The binder covered a largely helical surface of NusB, a transcription antitermination protein from Lactobacillaceae, where aromatic and aliphatic side chains lay among charged and polar ones. No experiments informed this account, and every structure and effect on binding was predicted by computation.

Target sequence: MANLTRHESRQAAFQILFALEKDPQNNNIDRLYDIVLEGKDFDDYLPRLVNGILGNKIDLDAQISEHLAAGWAIARINKADLVILRLAIYELSQQLVPYKVAIDEALILAKTFADEDDRKFVNGVLKNFAPKVEATDTKD

Starting binder, a minibinder of 83 residues: MLEELAEAIIEAVEKDEELRRLFEIFIALVDYNNTKAAKVLIEILLKAMGIDVSLFKDSESYRERLKEFKEALERIRKERESQ

Modelled complex:
């Protein structure tokens, strides 16, 4: 029982990635792990998220930009929303979770670390990543 | 209680370069009125010291609490620099 759940891994990944987003010159990611995890053990899932997102930021941001309203630049997105979106889209792109899980977990992160406007924004962007069934009001 | 938390943070950041980086970013975010981002950073700092983060859970009042906390932090830091 020493390992994080996937939910806990997403929360830790968000916090690590957010800290890095706010401190781009930080080169001590191992210390951020220690800070966020408080000494808890973790399996591969957490570093898979963190390293995968950091290594694919340009592509993830390009995918986010494709689904913003006309005139919106990614620089206008709140950093918490940006990190949440990167995390969800990365999980989807790597087929780590079904769409419904990815969006539900992203909305939990928004509720935990942001506010209701952020939750609505994240939801609106992620609807564009739904699988081939067109987005509907009814969800599985 | 707020004063005690502020003293604990100032002592911790004096001894840990990474905590000091997060602390300075937190101060800047509060100064720029980016209280959503500031809330995320202060929660990370409190976790690092094993301190209960529930103080900032109420979304309606957290902006005021963050500003009060930032003022306490600055007051304590200034007092230490003056001695």
């Amino acid at each position: 029982m020493a390992n994080l759940t996937r939910h806990e891994s997403r929360q830790a990944a968000f916090q690590i990635l957010f800290a890095l987003e706010k401190d781009p010159q930080n080169n001590n990611i191992d210390r951020l792990y220690d800070i966020v995890l408080e000494g808890k053990d973790f399996d591969d899932y957490l570093p898979r998220l963190v390293n995968g997102i950091l290594g694919n930021k340009i592509d993830l941001d390009a995918q986010i930009s494709e689904h913003l309203a006309a005139g919106w630049a990614i620089a206008r997105i709140n950093k918490a929303d940006l990190v949440i979106l990167r995390l969800a889209i990365y999980e989807l792109s790597q087929q780590l979770v079904p769409y419904k899980v990815a969006i539900d977990e992203a909305l939990i992160l928004a509720k935990t670390f942001a506010d209701e406007d952020d939750r609505k924004f994240v939801n609106g962007v992620l609807k564009n990543f739904a699988p081939k069934v067109e987005a509907t009001d009814t969800k599985d | 209680m707020l004063e005690e938390l502020a003293e604990a943070i100032i002592e911790a950041v004096e001894k840990d370069e990474e905590l000091r980086r997060l602390f300075e970013i937190f101060i800047a975010l509060v100064d720029y009125n980016n209280t959503k981002a500031a809330k995320v950073l202060i929660e990370i700092l409190l976790k690092a010291m094993g301190i209960d983060v529930s103080l900032f859970k109420d979304s309606e009042s957290y902006r005021e609490r963050l500003k009060e906390f930032k003022e306490a932090l600055e007051r304590i830091r200034k007092e230490r620099e003056s001695q």

The binder's second helix ran past target Lys22, Asp23 and Arg31, while its third lay across target Phe14, Gln15, Phe18, Ile35 and Phe113. Each design was made from, and compared with, the best one so far, called the reference. All changes were to the binder.

## Design 1: R21I

Arg21, on the binder's second helix, formed a salt bridge with target Asp23. Replacing it with isoleucine made predicted binding much weaker, and no reliable bound arrangement emerged. A hydrocarbon side chain cannot pair with a carboxylate, so the lost charge was a likely cause.

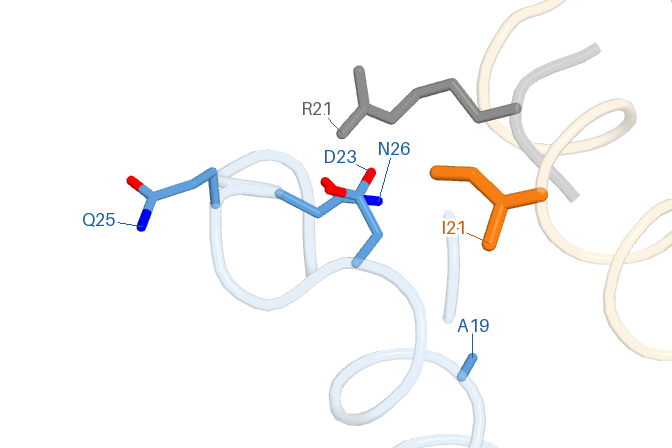
R21I near target Asp23, Gln25 and Asn26, with the old side chain in gray, the new one in orange and target residues in blue. Each close-up shows one of several predicted models, with close polar atoms joined by dashes; the text follows the consensus of the predictions, so the two can differ.

## Design 2: N34Q

Asn34, in the loop between the binder's second and third helices, only grazed target Lys22. With glutamine there, the modelled interaction got stronger, and this design became the reference.

Gln34 touched Lys22 just as lightly, so its own contacts did not explain the gain. Elsewhere, binder Glu18 gave up a hydrogen bond to target Asn26, escaped the like charge of Asp23 and formed a salt bridge with Arg31. That better charge pairing may have been an indirect benefit.

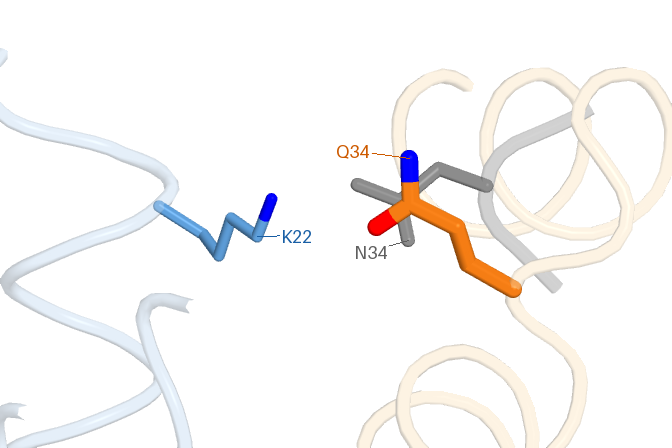
N34Q beside target Lys22.

## Design 3: K47L

Lys47, on the binder's third helix, hydrogen-bonded to target Gln15 and the backbone of Val36, and rested against Ile35 and Glu38. The leucine design scored below the reference.

Leu47 made only faint contact with Gln15, Ile35 and Glu38, and binder Glu18 lost its salt bridge and returned to the vicinity of target Asp23. This polar edge probably suited lysine's reach and amino group better than a shorter hydrocarbon.

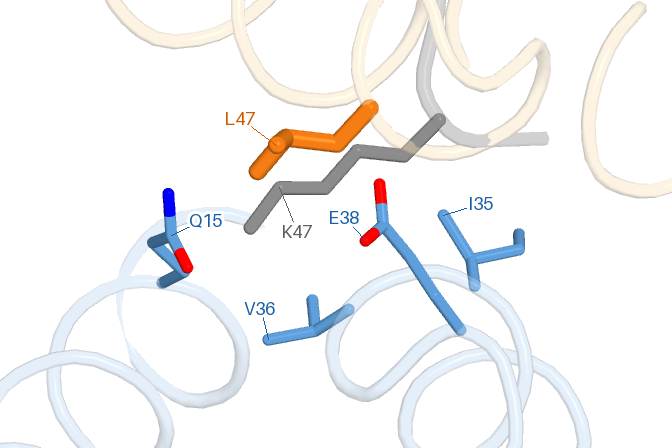
K47L among target Gln15, Ile35, Val36 and Glu38.

## Design 4: R21Q

Binder Arg21 lay against target Asp23 and paired with its charge. Glutamine in its place was predicted to weaken binding greatly, leaving the binder's position uncertain. Glutamine can donate hydrogen bonds but is shorter and neutral, which suggested that polarity alone could not replace arginine.

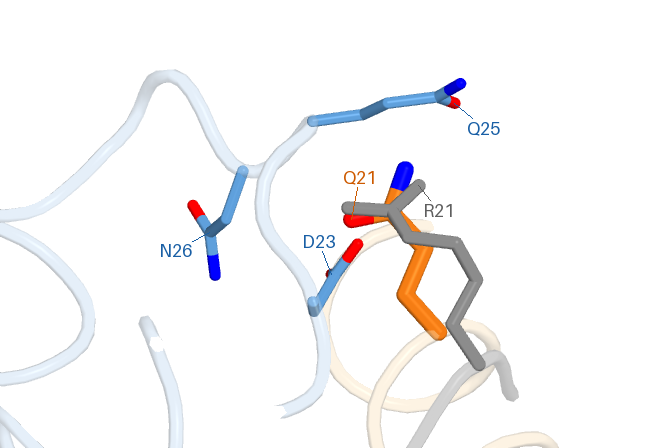
R21Q near target Asp23, Gln25 and Asn26.

## Design 5: L19I/A37L/I44R

Binder Leu19, on the second helix, brushed target Arg31 and Ile35. On the third helix, Ala37 lightly touched target Phe18 and Phe113, and Ile44 rested on Gln15. Together the changes scored far below the reference and gave no dependable complex. Leucine might have crowded the aromatic rings, or arginine might have carried charge into a tight space, but the effects could not be separated.

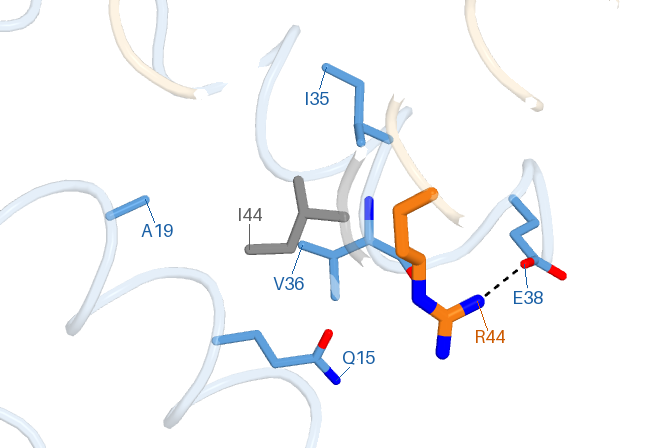
I44R amid target Gln15, Ala19, Ile35, Val36 and Glu38.

## Design 6: D16K/Q34E/K47M

In the binder's loops, Asp16 made a salt bridge with target Arg31 and Gln34 skimmed Lys22. Binder Lys47 had its hydrogen bonds to target Gln15 and the Val36 backbone. The modelled interaction became much weaker, and the binder could not be placed with confidence.

Lys16 would have faced a like charge in Arg31, and Met47 lacked an amino group to donate hydrogen bonds. Either was a plausible cost, though neither was isolated from the other or from Q34E.

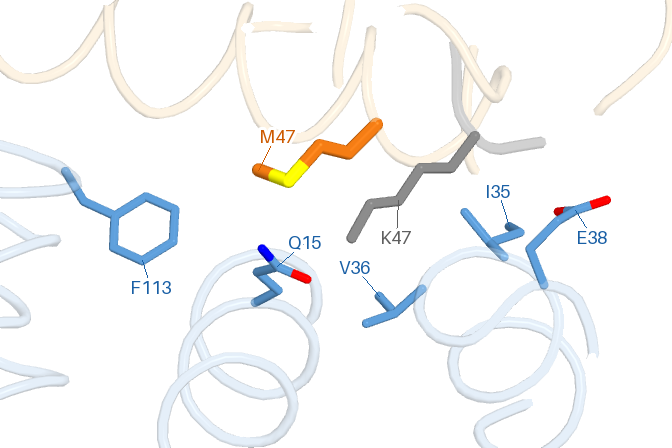
K47M with target Gln15, Ile35, Val36, Glu38 and Phe113.

## Design 7: I44L

Ile44, on the binder's third helix, sat against target Gln15. Its isomer leucine gave much weaker predicted binding and no trustworthy docking. The two residues match in size and are both hydrophobic, but branch at different carbons. The fit may therefore have depended on shape, although the contacts did not explain so large a loss.

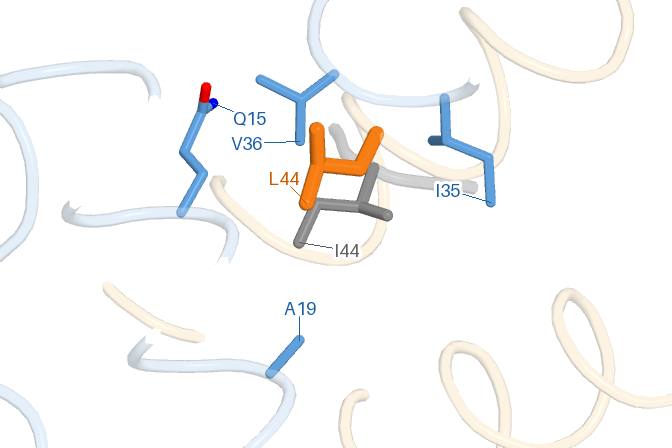
I44L near target Gln15, Ala19, Ile35 and Val36.

## Design 8: R21L/K36D/A48S

Binder Arg21 paired with target Asp23. On the third helix, Lys36 lay along target Phe113, Ala114 and Asp115, and Ala48 met Ile35. This combination fell far below the reference, with no well-defined binding mode.

Removing Arg21 had already been costly on its own. Here an acid was also placed near Asp115 and a hydroxyl near nonpolar Ile35, but what those changes added was unknown.

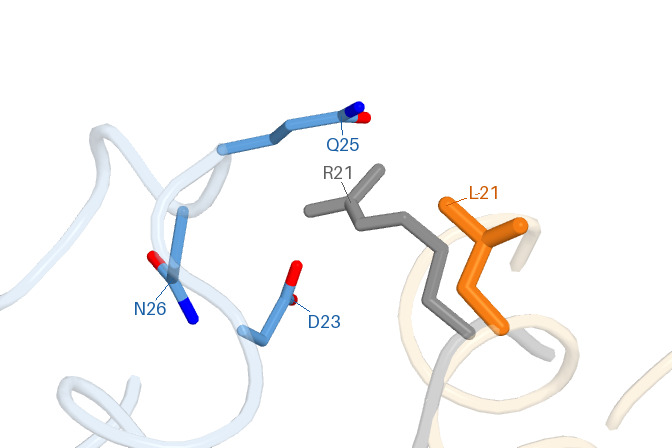
R21L near target Asp23, Gln25 and Asn26, with the variant overlaid on the reference pose.

## Design 9: Y62I

Tyr62, on the binder's fourth helix, made a glancing contact with target Asp115. Isoleucine left predicted binding about the same, and the reference was retained. Ile62 had no persistent contact with the target, suggesting that the tyrosine's touch had contributed little.

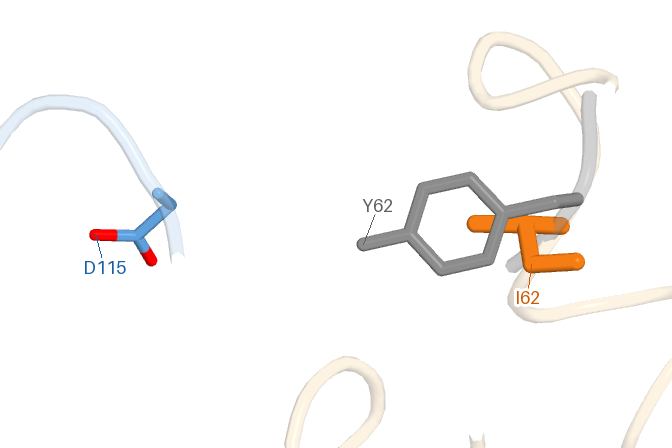
Y62I near target Asp115.

## Design 10: L41R

Leu41, on the binder's third helix, pressed against the ring of target Phe18. Arginine was predicted to weaken binding sharply, and no convincing complex formed in the model. Although arginine can stack on aromatic rings, here it probably brought a long, charged group into a site suited to compact hydrophobic packing, with target Lys22 nearby.

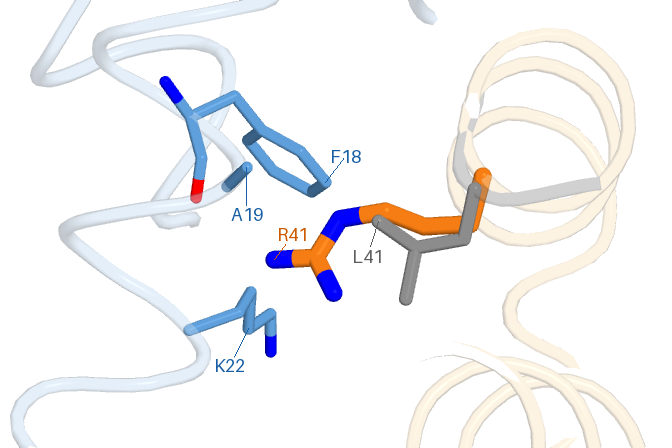
L41R near target Phe18, Ala19 and Lys22, with the variant overlaid on the reference pose.

## Design 11: I25A

Ile25, on the binder's second helix, leaned on target Lys22 and Asp23. When it was trimmed to alanine, the modelled interaction got much stronger, and I25A joined N34Q in the reference.

Ala25 still touched Lys22. Binder Leu22 now reached target Ala19, Leu29 reached Phe18, and the backbone of Ala37 hydrogen-bonded to that of target Phe113. Some contacts were lost, including the hydrogen bond from binder Lys47 to target Gln15. The bulky isoleucine may have propped the surfaces apart, so that removing it let its neighbours settle closer.

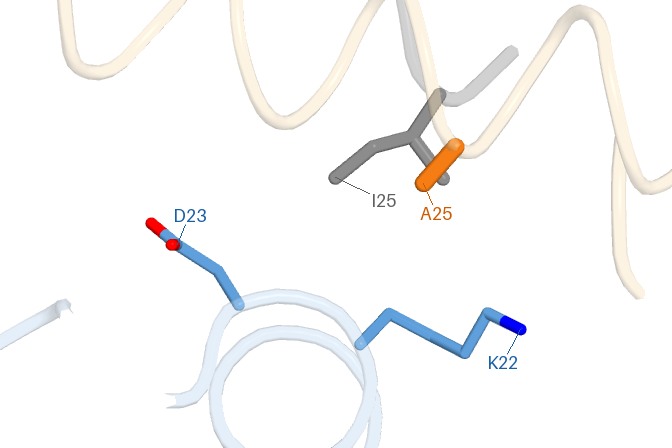
I25A beside target Lys22 and Asp23.

## Design 12: K39R

Lys39, on the binder's third helix, had no sustained contact with the target. The arginine design scored about level with the reference and was not carried forward. Arg39 also stayed clear of the target, as might be expected when one exposed positive side chain replaces another.

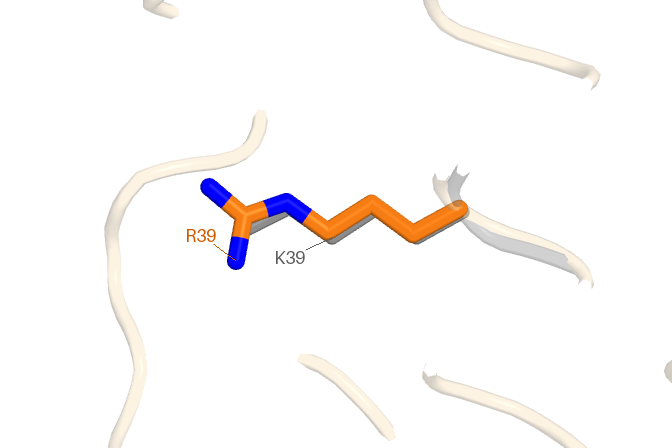
K39R, with no target residue close enough to be drawn.

## Design 13: K47H

Binder Lys47 now formed a salt bridge with target Glu38, besides touching Ile35 and hydrogen-bonding to the Val36 backbone. With histidine, predicted binding was much weaker and the binder's placement unreliable. Histidine is shorter and mostly uncharged at neutral pH, so, like leucine, it probably could not supply the reach and charge this site favored.

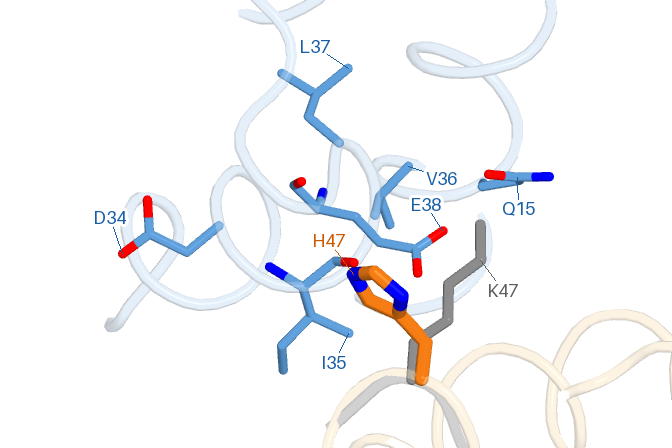
K47H near target Gln15, Ile35, Val36 and Glu38, with the variant overlaid on the reference pose.

## Design 14: E18A

Glu18, on the binder's second helix, was salt-bridged to target Arg31. Cutting it back to alanine made the modelled interaction far weaker.

The binder shifted on the target. Ala18 lay against Arg31 and Leu32, binder Leu22 moved from target Ala19 to Leu32 and Ile35, and Ala25 lost touch with Lys22. The salt bridge had apparently helped hold the helix in position, and the new nonpolar contacts did not compensate.

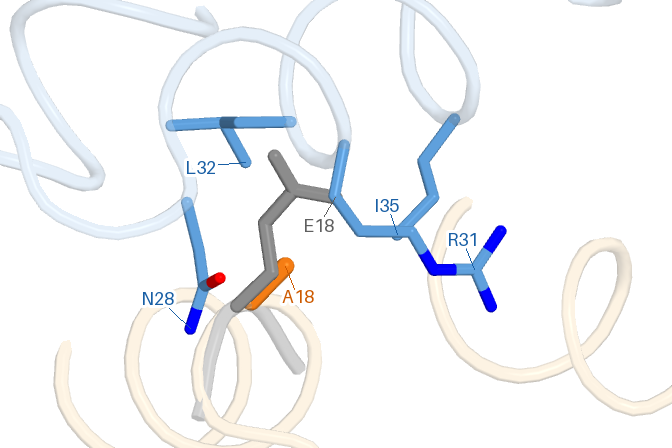
E18A near target Asn28, Arg31, Leu32 and Ile35, with the reference binder overlaid on the variant's pose.

## Design 15: R21Y

Binder Arg21 contacted target Gln25 as well as its salt-bridge partner, Asp23. Tyrosine at this position scored far below the reference.

Tyr21 still lay against Asp23, but without charge pairing, and binder Leu29, Val40 and Ile44 lost contact with target Lys22, Gln15 and Val36, respectively. Aliphatic, amide and aromatic replacements had all fared poorly, pointing to positive charge as the likely missing feature.

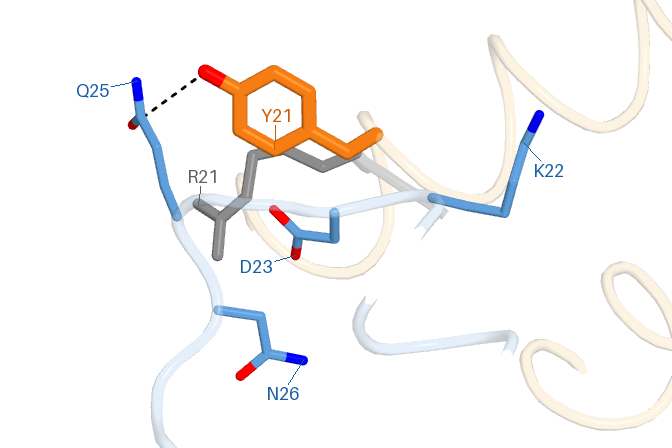
R21Y among target Lys22, Asp23, Gln25 and Asn26.

## Design 16: Q34K

Gln34, in the binder's loop, now lay in loose contact with target Asn78 and Asp115. Lysine was predicted to leave binding essentially unchanged, so glutamine stayed. Lys34 rested against Asp115 without forming a salt bridge, and opposite charges that were merely close seemed to offer little at this edge.

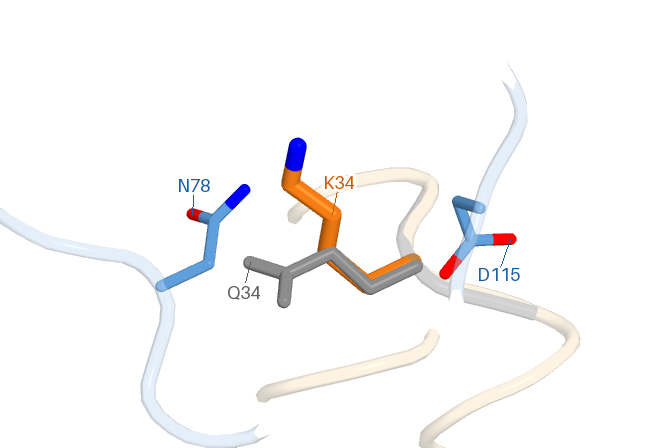
Q34K near target Asn78 and Asp115.

## Design 17: I9V/F23M/K39R

Binder Ile9, Phe23 and Lys39, on the first, second and third helices, all lacked lasting contact with the target. Changing them together strengthened predicted binding, and the design became the reference.

Val9 and Met23 stayed off the target, and Arg39 just reached Thr112. Binder Leu41 gained contact with target Ala19 as Leu22 lost it, and Lys47 lost its hydrogen bond to the Val36 backbone. K39R alone had made little difference, so subtle repacking within the binder was possible, but the contacts gave no clear explanation and no single change could be credited.

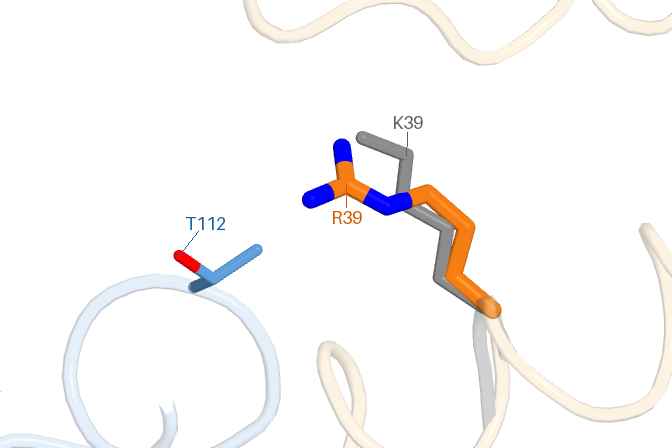
K39R beside target Thr112.

## What the target favored

Design 17 was the best overall. It carried I9V/F23M/I25A/N34Q/K39R, had a confidently modelled interface and scored far above the starting binder.

Final sequence: MLEELAEAVIEAVEKDEELRRLMEAFIALVDYNQTKAARVLIEILLKAMGIDVSLFKDSESYRERLKEFKEALERIRKERESQ

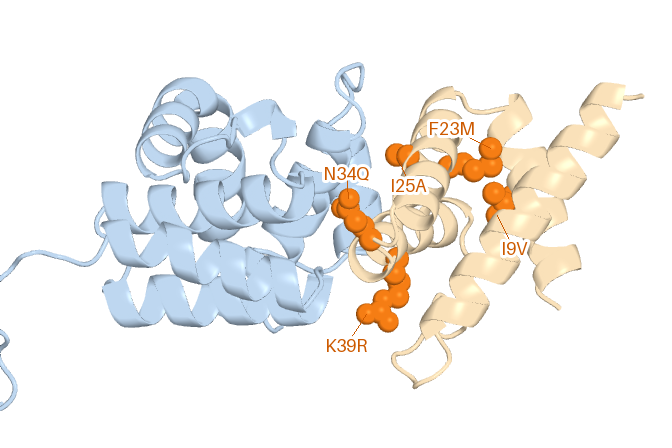
The final complex, with the target in pale blue, the binder in pale orange and side chains that differ from the start as orange spheres.

The predictions favored a nonpolar centre on the target's Phe14, Phe18 and Phe113, covered by binder Leu29, Ala37, Val40 and Leu41. Beside it, binder Ile44 fitted against target Gln15 and Val36, and Ala48 against Ile35. A small side chain was preferred at binder position 25, facing target Lys22.

Around this centre they favored complementary charges: Arg21 for target Asp23, Glu18 for Arg31 and Lys47 for Glu38. Binder Asp16 and Arg63 also paired with target Arg31 and Asp115, and Lys36 hydrogen-bonded to the Lys111 backbone, though none was tested alone. At binder position 34, glutamine, which finally hydrogen-bonded to target Asn78, was preferred to asparagine, with lysine doing about as well. Positions 39 and 62 tolerated the changes tried.

The changes to avoid, by these predictions, were removing the charge at binder positions 18, 21 or 47, restoring bulk at 25, putting arginine at 41, and exchanging Ile44 even for its isomer leucine.